# Mutating an antibody against a Pseudomonas Cro/CI family regulator

The target is a Cro/CI family transcriptional regulator from Pseudomonas, or possibly one domain of it: MPGKERPIDQVVRLAGGQAELARRCNTSQPRIWQCINRNQRVPADLVIPFEKAVMGEVTRHQLRPDLYPVETTEAPSE

The starting binder is an antibody Fv: VH: QVQLVQSGAEVKKPGASVKVSCKASGYTFTDYYMHWVRQAPGQGLEWMGEIDAKDGETNYNEKFNTRVTMTRDTSTSTVYMELSSLRSEDTAVYYCVLEFPGEDDSLSSYWGQGTTVTVSS VL: DIQLTQSPSFLSASVGDRVTITCSASTSSRSFEWYQQKPGKAPKLLIYTASKLQSGVPSRFSGSGSGTEFTLTISSLQPEDFATYYCHQLYGNLATFGQGTKLEIK

Structure prediction before any mutation:
Amino acid sequence: MPGKERPIDQVVRLAGGQAELARRCNTSQPRIWQCINRNQRVPADLVIPFEKAVMGEVTRHQLRPDLYPVETTEAPSE
Amino acid sequence: QVQLVQSGAEVKKPGASVKVSCKASGYTFTDYYMHWVRQAPGQGLEWMGEIDAKDGETNYNEKFNTRVTMTRDTSTSTVYMELSSLRSEDTAVYYCVLEFPGEDDSLSSYWGQGTTVTVSS
Amino acid sequence: DIQLTQSPSFLSASVGDRVTITCSASTSSRSFEWYQQKPGKAPKLLIYTASKLQSGVPSRFSGSGSGTEFTLTISSLQPEDFATYYCHQLYGNLATFGQGTKLEIK
């Protein structure tokens, strides 16, 4: 839906800001700034750290669905 | 004092490949994307693509997607751009470009000195 | 693909004139820049985020606009402002430059 908050914006908000997110993820504010201001994809190495930084409230599947597709129709159960 | 130092000028025949290097210093190399931009004689600036220095992930301009490869070596803080199947239209100055956001939401842009690649028969 | 259309392509003006260059984008973005390039030199960033001045850029340069329409203004043209000016936008994982505006000083 248009107008929904982007996953990166949710992560930054839930973490308490860009600097705090950078601290939680052992990365730098410039890398996060680029995600926010350049509309760039979340770097592959930050996907899991971001998910962990917000206790899974924003998931790897939401951050990079190209890297972590949701397998809702083809679960290989059993 | 950010510096981007590029490899020297190249003269190539059509159909060959060229690999231009860009050695970075004065900042934490893996924290930033590196971009490549070219400029043909008398023409405007053309963005070719970018590479994430941390993990090597790339995004290319569709125009070059089948011919360009960008790589990096974190041990030497060096980015490479290779362009294959060269044509005379690829004659240009090639720049590596660093976007450098500051702590106060400021932005700096650092450009290498440029590498002239001439493609002629 | 992102498309940036600059206007005009060429501009001739006198020292002291107010000069305006416009750029129309096909896509709205938070990131929009203006670059200055003098002959034989790499481009230099003047304006970032549409309206913020890069450090060391004289205050006679200003940027404005949002969405898809952007303007670079030189309030009182100086002889050293002879250059080609480019708009630049990065959206998602793509970037592009406008075709350039060559500014000649009479």
């Amino acid at each position: 839906m248009p107008g929904k908050e982007r996953p990166i914006d949710q992560v930054v908000r839930l973490a308490g800001g860009q600097a705090e997110l950078a601290r939680r993820c052992n990365t730098s504010q410039p890398r996060i700034w680029q995600c926010i201001n350049r509309n760039q994809r979340v770097p592959a190495d930050l996907v899991i750290p971001f998910e962990k930084a917000v206790m899974g409230e924003v998931t790897r599947h939401q951050l990079r669905p190209d890297l972590y597709p949701v397998e809702t129709t083809e679960a290989p159960s059993e | 004092q950010v510096q981007l130092v590029q490899s020297g000028a190249e003269v190539k025949k059509p159909g060959a490949s060229v690999k231009v290097s860009c050695k970075a210093s004065g900042y934490t190399f893996t924290d930033y994307y590196m971009h490549w931009v070219r400029q043909a004689p008398g023409q405007g600036l053309e963005w070719m693509g970018e590479i994430d220095a941390k993990d090597g992930e790339t995004n290319y301009n569709e125009k070059f997607n089948t011919r360009v490869t960008m790589t990096r070596d974190t041990s030497t803080s060096t980015v490479y751009m290779e362009l294959s199947s060269l044509r005379s239209e690829d004659t240009a100055v090639y720049y590596c470009v660093l976007e450098f956001p500051g702590e106060d939401d400021s932005l700096s842009s650092y450009w290498g000195q440029g590498t002239t690649v001439t493609v002629s028969s | 693909d992102i498309q940036l259309t600059q206007s005009p392509s060429f501009l001739s003006a006198s020292v002291g004139d107010r000069v305006t260059i416009t750029c129309s984008a096909s896509t709205s973005s938070r990131s929009f820049e203006w670059y200055q390039q003098k002959p034989g030199k790499a481009p230099k960033l003047l304006i970032y985020t549409a309206s913020k001045l890069q450090s060391g850029v004289p205050s006679r340069f200003s940027g404005s606009g949002s969405g898809t329409e952007f303007t670079l203004t030189i309030s009182s043209l100086q002889p050293e402002d002879f250059a080609t000016y480019y708009c630049h936008q990065l959206y998602g994982n793509l970037a592009t430059f406008g075709q350039g505006t060559k500014l000649e000083i009479k």

The site centres on target residues 28 to 45, including helical Pro30, Arg31, Trp33 and Gln34 and a loop from Arg38 to Arg41. Binder residues carry H: (heavy) or L: (light) and are numbered sequentially along each chain; unprefixed residues are the target's. All structures and outcomes here are computed, not measured. Each candidate is compared with the reference, the best design so far.

## H:aspartate 105 to tyrosine

H:Asp105, in CDR-H3, hydrogen-bonds to Trp33. How does an aromatic ring fare here?

Prediction: The modelled interaction gets weaker. No reliable pose emerges, though losing the hydrogen bond may contribute.

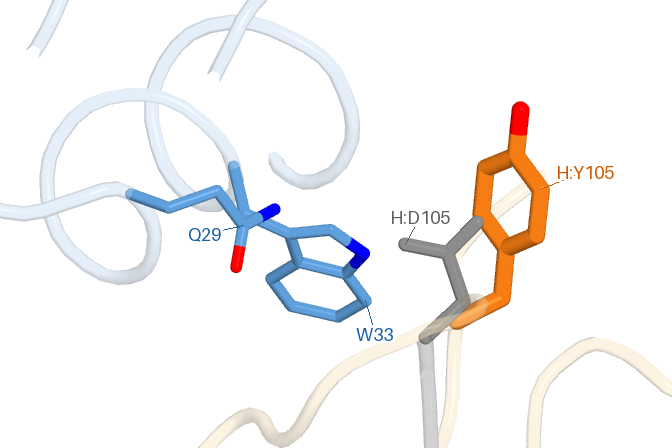
H:aspartate 105 to tyrosine is overlaid on the reference pose near Gln29 and Trp33, with the old side chain gray, the new orange and the target blue. The close-ups each come from a single predicted structure, whose polar contacts are dashed; the text goes by what most predictions agree on, which may be fewer bonds.

## L:glutamate 33 to leucine and L:leucine 90 to isoleucine

L:Glu33 forms a salt bridge with Arg38, and L:Leu90 rests against that arginine. What happens when both positions are hydrophobic?

Prediction: The candidate is predicted to bind worse and cannot be placed confidently. Arg38 probably misses its countercharge, although neither mutation is isolated.

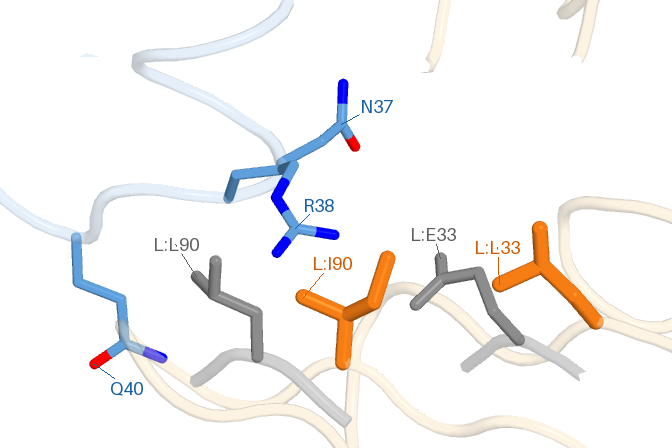
L:glutamate 33 to leucine and L:leucine 90 to isoleucine appear beside Arg38.

## L:arginine 30 to phenylalanine

L:Arg30, in CDR-L1, lies near the similarly charged Arg6. What does removing its charge do?

Prediction: The modelled interaction weakens, leaving no dependable pose. The contacts do not explain why.

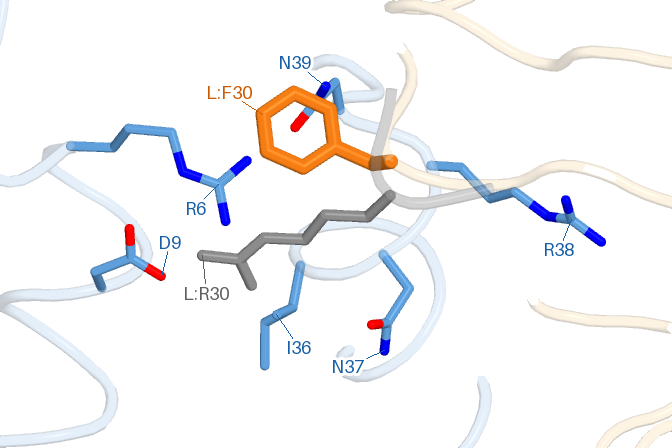
L:arginine 30 to phenylalanine is overlaid on the reference pose near Arg6 and Asn37.

## H:glutamate 103 to histidine and H:leucine 107 to aspartate

In CDR-H3, H:Glu103 has no consistent target partner, while H:Leu107 leans on Trp33. How does this pair compare?

Prediction: It is predicted to bind worse, with an uncertain pose. Aspartate is plausibly a poor substitute for leucine against an indole ring.

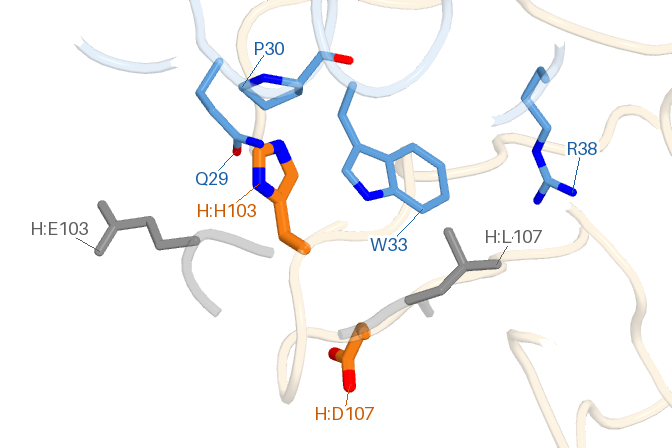
H:glutamate 103 to histidine and H:leucine 107 to aspartate are overlaid on the reference pose near Trp33 and Arg38.

## H:proline 101 to valine and L:leucine 90 to glutamate

H:Pro101, in CDR-H3, contacts Trp33, and L:Leu90, in CDR-L3, contacts Arg38. What follows from changing both?

Prediction: The modelled interaction gets far stronger, and this becomes the reference. H:Val101 covers both Pro30 and Trp33, while L:Glu90 keeps the Arg38 contact and adds a salt bridge. Broader packing, charge pairing or both could be responsible.

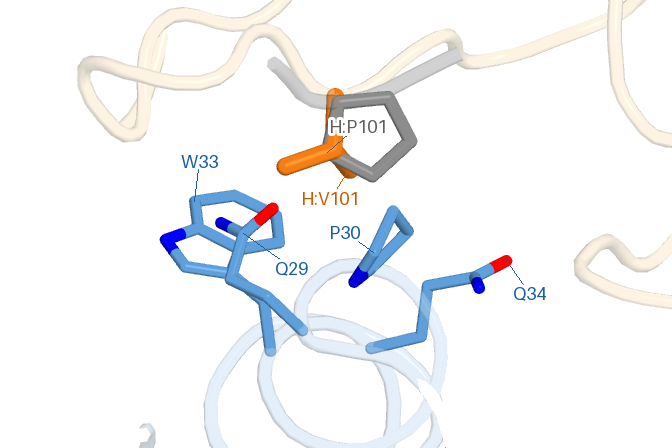
H:proline 101 to valine appears with Pro30 and Trp33.

## H:tyrosine 32 to asparagine

H:Tyr32, in CDR-H1, lies against Pro30 and Gln34. How does a small amide compare?

Prediction: The candidate is predicted to bind far worse and has no reliable pose. Asparagine probably cannot replace the ring's broad surface against proline.

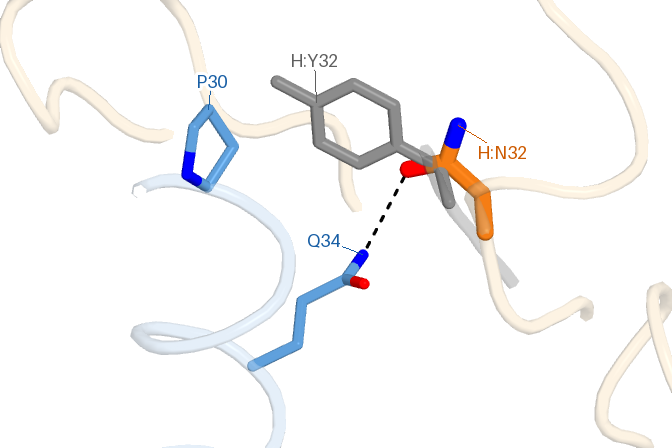
H:tyrosine 32 to asparagine appears with Pro30 and Gln34.

## H:glutamate 99 to methionine and H:aspartate 105 to tryptophan

H:Glu99 pairs with Arg38; H:Asp105 now hydrogen-bonds to Gln29 and touches Trp33. What comes of replacing both acids?

Prediction: The modelled interaction gets weaker. H:Met99 only grazes Gln34 and Arg38, H:Trp105 lies against Gln29 and Trp33, and H:Val101 loses Pro30. The bulky tryptophan may displace the loop.

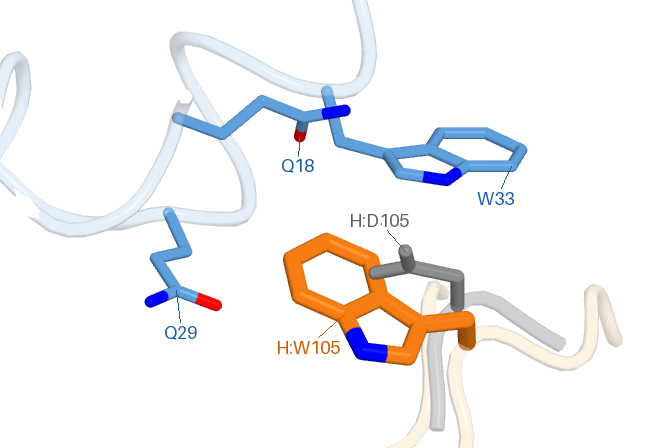
H:aspartate 105 to tryptophan appears with Gln29 and Trp33.

## L:serine 29 to aspartate and L:serine 31 to lysine

L:Ser29 has no stable target contact, while L:Ser31 hydrogen-bonds to the Asn37 backbone and touches Arg38. How do charges fare here in CDR-L1?

Prediction: The candidate is predicted to bind worse. L:Asp29 scarcely reaches Asn39, and L:Lys31 sits against Asn37 and Arg38, where its size and positive charge may be unwelcome.

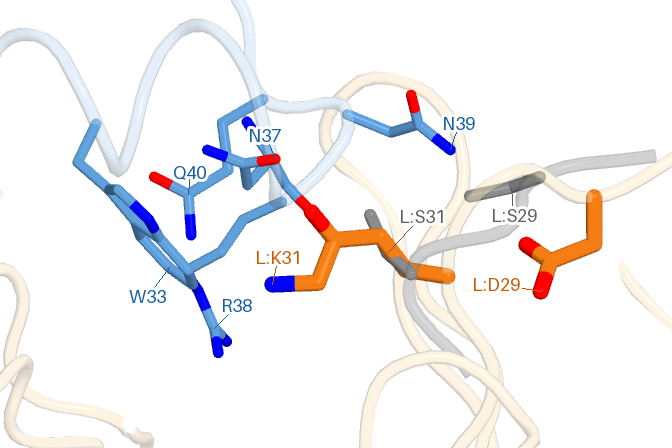
L:serine 29 to aspartate and L:serine 31 to lysine appear with Asn37, Arg38 and Asn39.

## H:aspartate 52 to isoleucine

H:Asp52, in CDR-H2, forms a salt bridge with Arg31. What does a branched hydrocarbon do instead?

Prediction: The modelled interaction gets far weaker, with no trustworthy pose. The likely cause is that isoleucine cannot balance the arginine's charge.

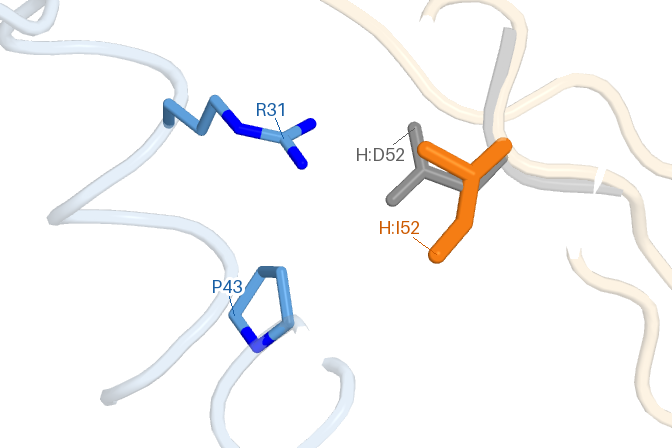
H:aspartate 52 to isoleucine is overlaid on the reference pose near Arg31 and Pro43.

## H:tyrosine 33 to arginine

H:Tyr33, in CDR-H1, only brushes Gln34 in the reference. How does arginine compare?

Prediction: The candidate is predicted to bind better and becomes the reference. H:Arg33 hydrogen-bonds to Gln40, suggesting that a long, flexible donor suits this polar loop.

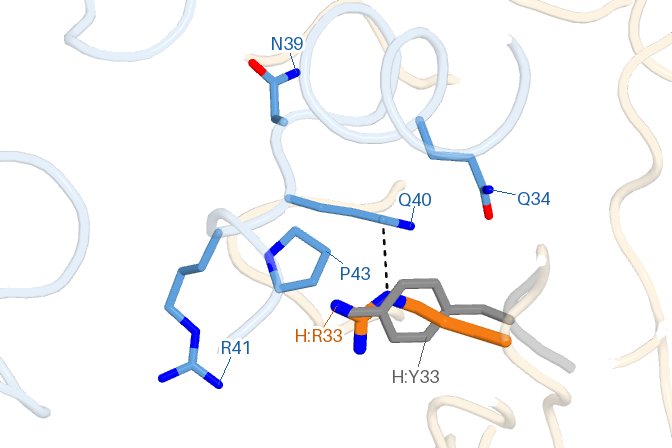
H:tyrosine 33 to arginine appears with Gln34 and Gln40.

## H:glutamate 99 to methionine

H:Glu99, in CDR-H3, still forms its salt bridge with Arg38. What does methionine do alone?

Prediction: The modelled interaction gets stronger, giving a new reference. H:Met99 hardly touches Arg38, so the contacts do not explain the gain; L:Glu33 and L:Glu90 may already supply enough countercharge. This casts suspicion on H:Trp105 in the earlier pair, although that candidate also lacks H:Arg33.

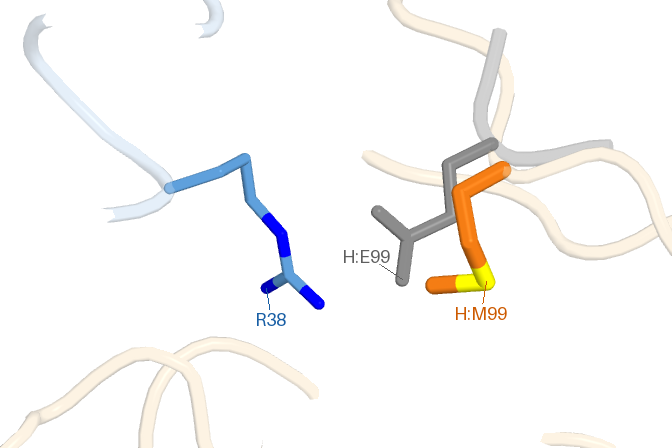
H:glutamate 99 to methionine appears beside Arg38.

## L:serine 31 to arginine and L:glycine 92 to tyrosine

L:Ser31 hydrogen-bonds to Asn39 and the backbones of Asn37 and Arg38. L:Gly92 bonds backbone to backbone with Asn39. What do larger residues bring?

Prediction: The candidate is predicted to bind far worse. L:Arg31 keeps the Arg38 backbone bond but approaches positive Arg6, while L:Tyr92 meets Gln40 and Arg41. Both positions, and L:Ser29, lose hydrogen bonds to Asn39, which probably outweighs the added packing.

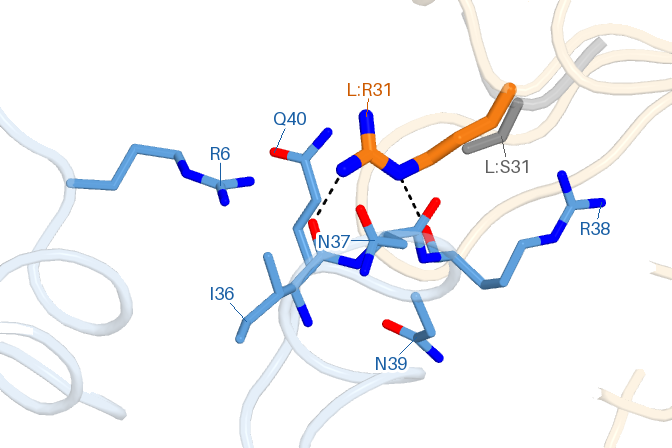
L:serine 31 to arginine appears with Arg6, Arg38 and Asn39.

## L:glycine 92 to aspartate

L:Gly92, in CDR-L3, holds Asn39 through its backbone. What does an acidic side chain change?

Prediction: The modelled interaction is about the same, and the reference stays. L:Asp92 retains the backbone bond and adds a salt bridge with Arg41, perhaps offset by the cost of shedding water.

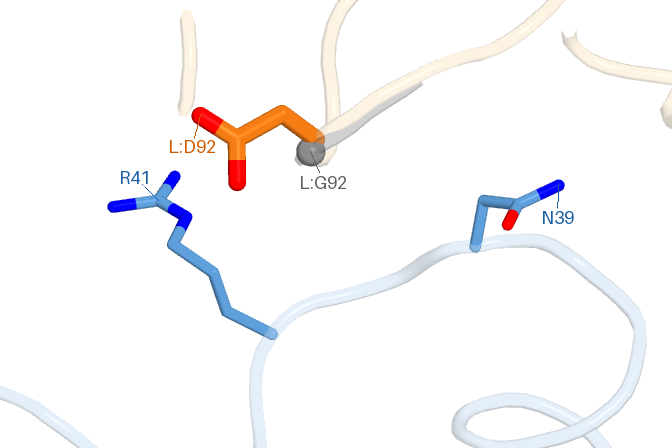
L:glycine 92 to aspartate appears with Asn39 and Arg41.

## H:aspartate 105 to threonine and L:glutamate 33 to isoleucine

H:Asp105 now touches and hydrogen-bonds to Trp33, while L:Glu33 pairs with Arg38. How do neutral replacements fare?

Prediction: The modelled interaction gets far weaker. H:Thr105 touches Trp33 without the hydrogen bond, L:Ile33 scarcely reaches Arg38, and bonds to Asn39 and Gln40 vanish elsewhere. Losing either acid could account for the drop.

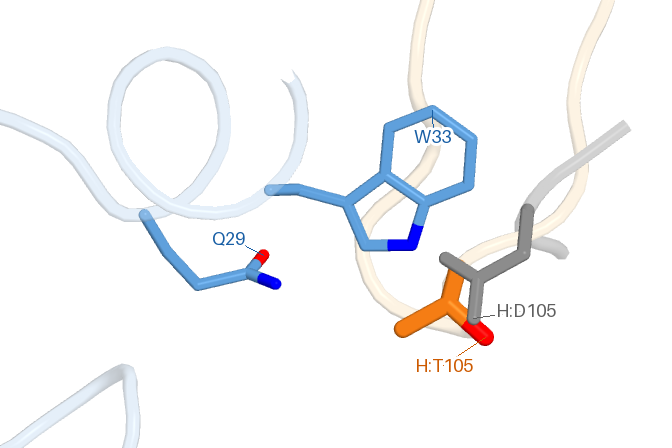
H:aspartate 105 to threonine appears with Gln29 and Trp33.

## H:lysine 54 to alanine and H:phenylalanine 100 to threonine

H:Lys54, in CDR-H2, lies against Arg31; H:Phe100, in CDR-H3, has no regular target contact. What does shrinking both do?

Prediction: The candidate is predicted to bind better and becomes the reference. H:Ala54 just brushes Arg31 and Asp45, and H:Thr100 gains no partner. Removing a positive charge beside Arg31 may help, though threonine could act indirectly on its own loop.

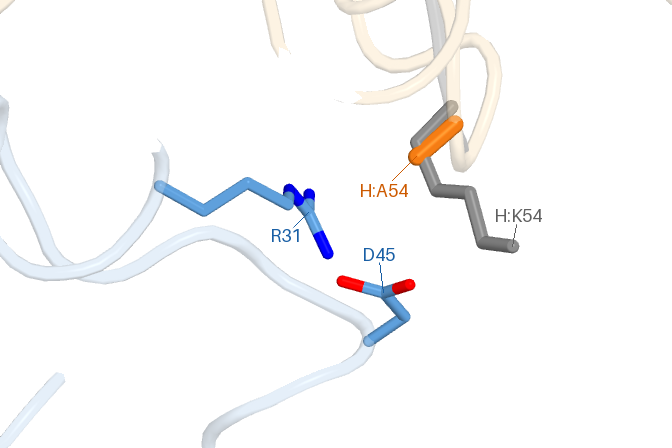
H:lysine 54 to alanine appears with Arg31 and Asp45.

## L:serine 31 to tryptophan and L:threonine 49 to glycine

L:Ser31 hydrogen-bonds to Asn39 and the Arg38 backbone, while L:Thr49, in CDR-L2, grazes Arg38. What if one grows and the other shrinks?

Prediction: The modelled interaction gets far weaker. L:Trp31 contacts Trp33, Asn37 and Arg38, and L:Gly49 has no lasting contact. L:Ser29, L:Tyr91 and L:Gly92 all release Asn39, suggesting that the added bulk disturbs the fit around it.

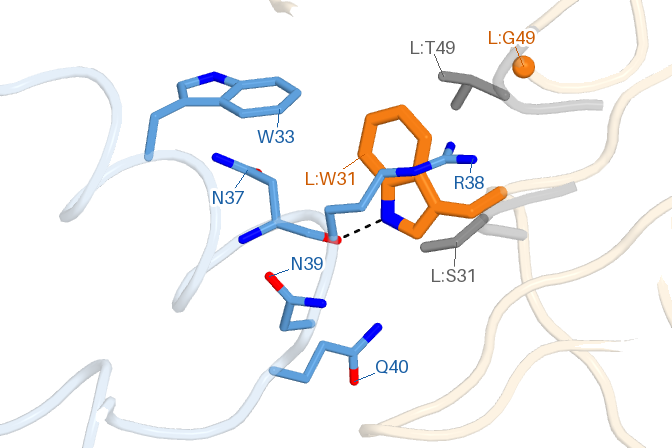
L:serine 31 to tryptophan and L:threonine 49 to glycine appear with Trp33, Arg38 and Asn39.

## The resulting design

The best design is predicted to bind far better than the start. It carries H:Arg33, H:Ala54, H:Met99, H:Thr100, H:Val101 and L:Glu90: VH: QVQLVQSGAEVKKPGASVKVSCKASGYTFTDYRMHWVRQAPGQGLEWMGEIDAADGETNYNEKFNTRVTMTRDTSTSTVYMELSSLRSEDTAVYYCVLMTVGEDDSLSSYWGQGTTVTVSS VL: DIQLTQSPSFLSASVGDRVTITCSASTSSRSFEWYQQKPGKAPKLLIYTASKLQSGVPSRFSGSGSGTEFTLTISSLQPEDFATYYCHQEYGNLATFGQGTKLEIK

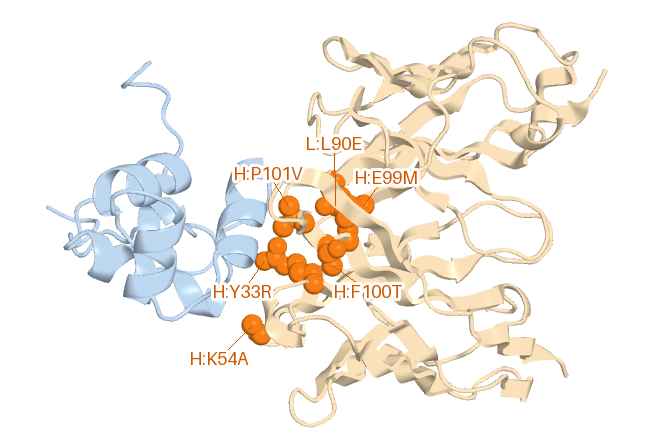
The whole complex shows the target pale blue, the binder pale orange and the mutated side chains as orange spheres.

## What this target wants

The predictions favor well-placed acids facing the target's arginines: H:Asp52 at Arg31, and L:Glu33 and L:Glu90 at Arg38, although the light-chain pair is tested only in double mutations. More acid is not always useful, since H:Met99 outperforms glutamate and L:Asp92 brings no clear gain.

Around Pro30 and Trp33, they favor aromatic H:Tyr32 and aliphatic H:Val101 and H:Leu107, with H:Asp105 accepting a hydrogen bond. The target's polar loop appears to want hydrogen bonds, from H:Arg33 to Gln40 and from compact L:Ser29, L:Ser31 and the L:Gly92 backbone to Asn39.

They argue against removing the acids at H:Asp52, H:Asp105 or L:Glu33, shrinking H:Tyr32, or putting phenylalanine in place of L:Arg30. Enlarging L:Ser31 also looks risky: every candidate that does so, always alongside another mutation, is predicted to bind worse.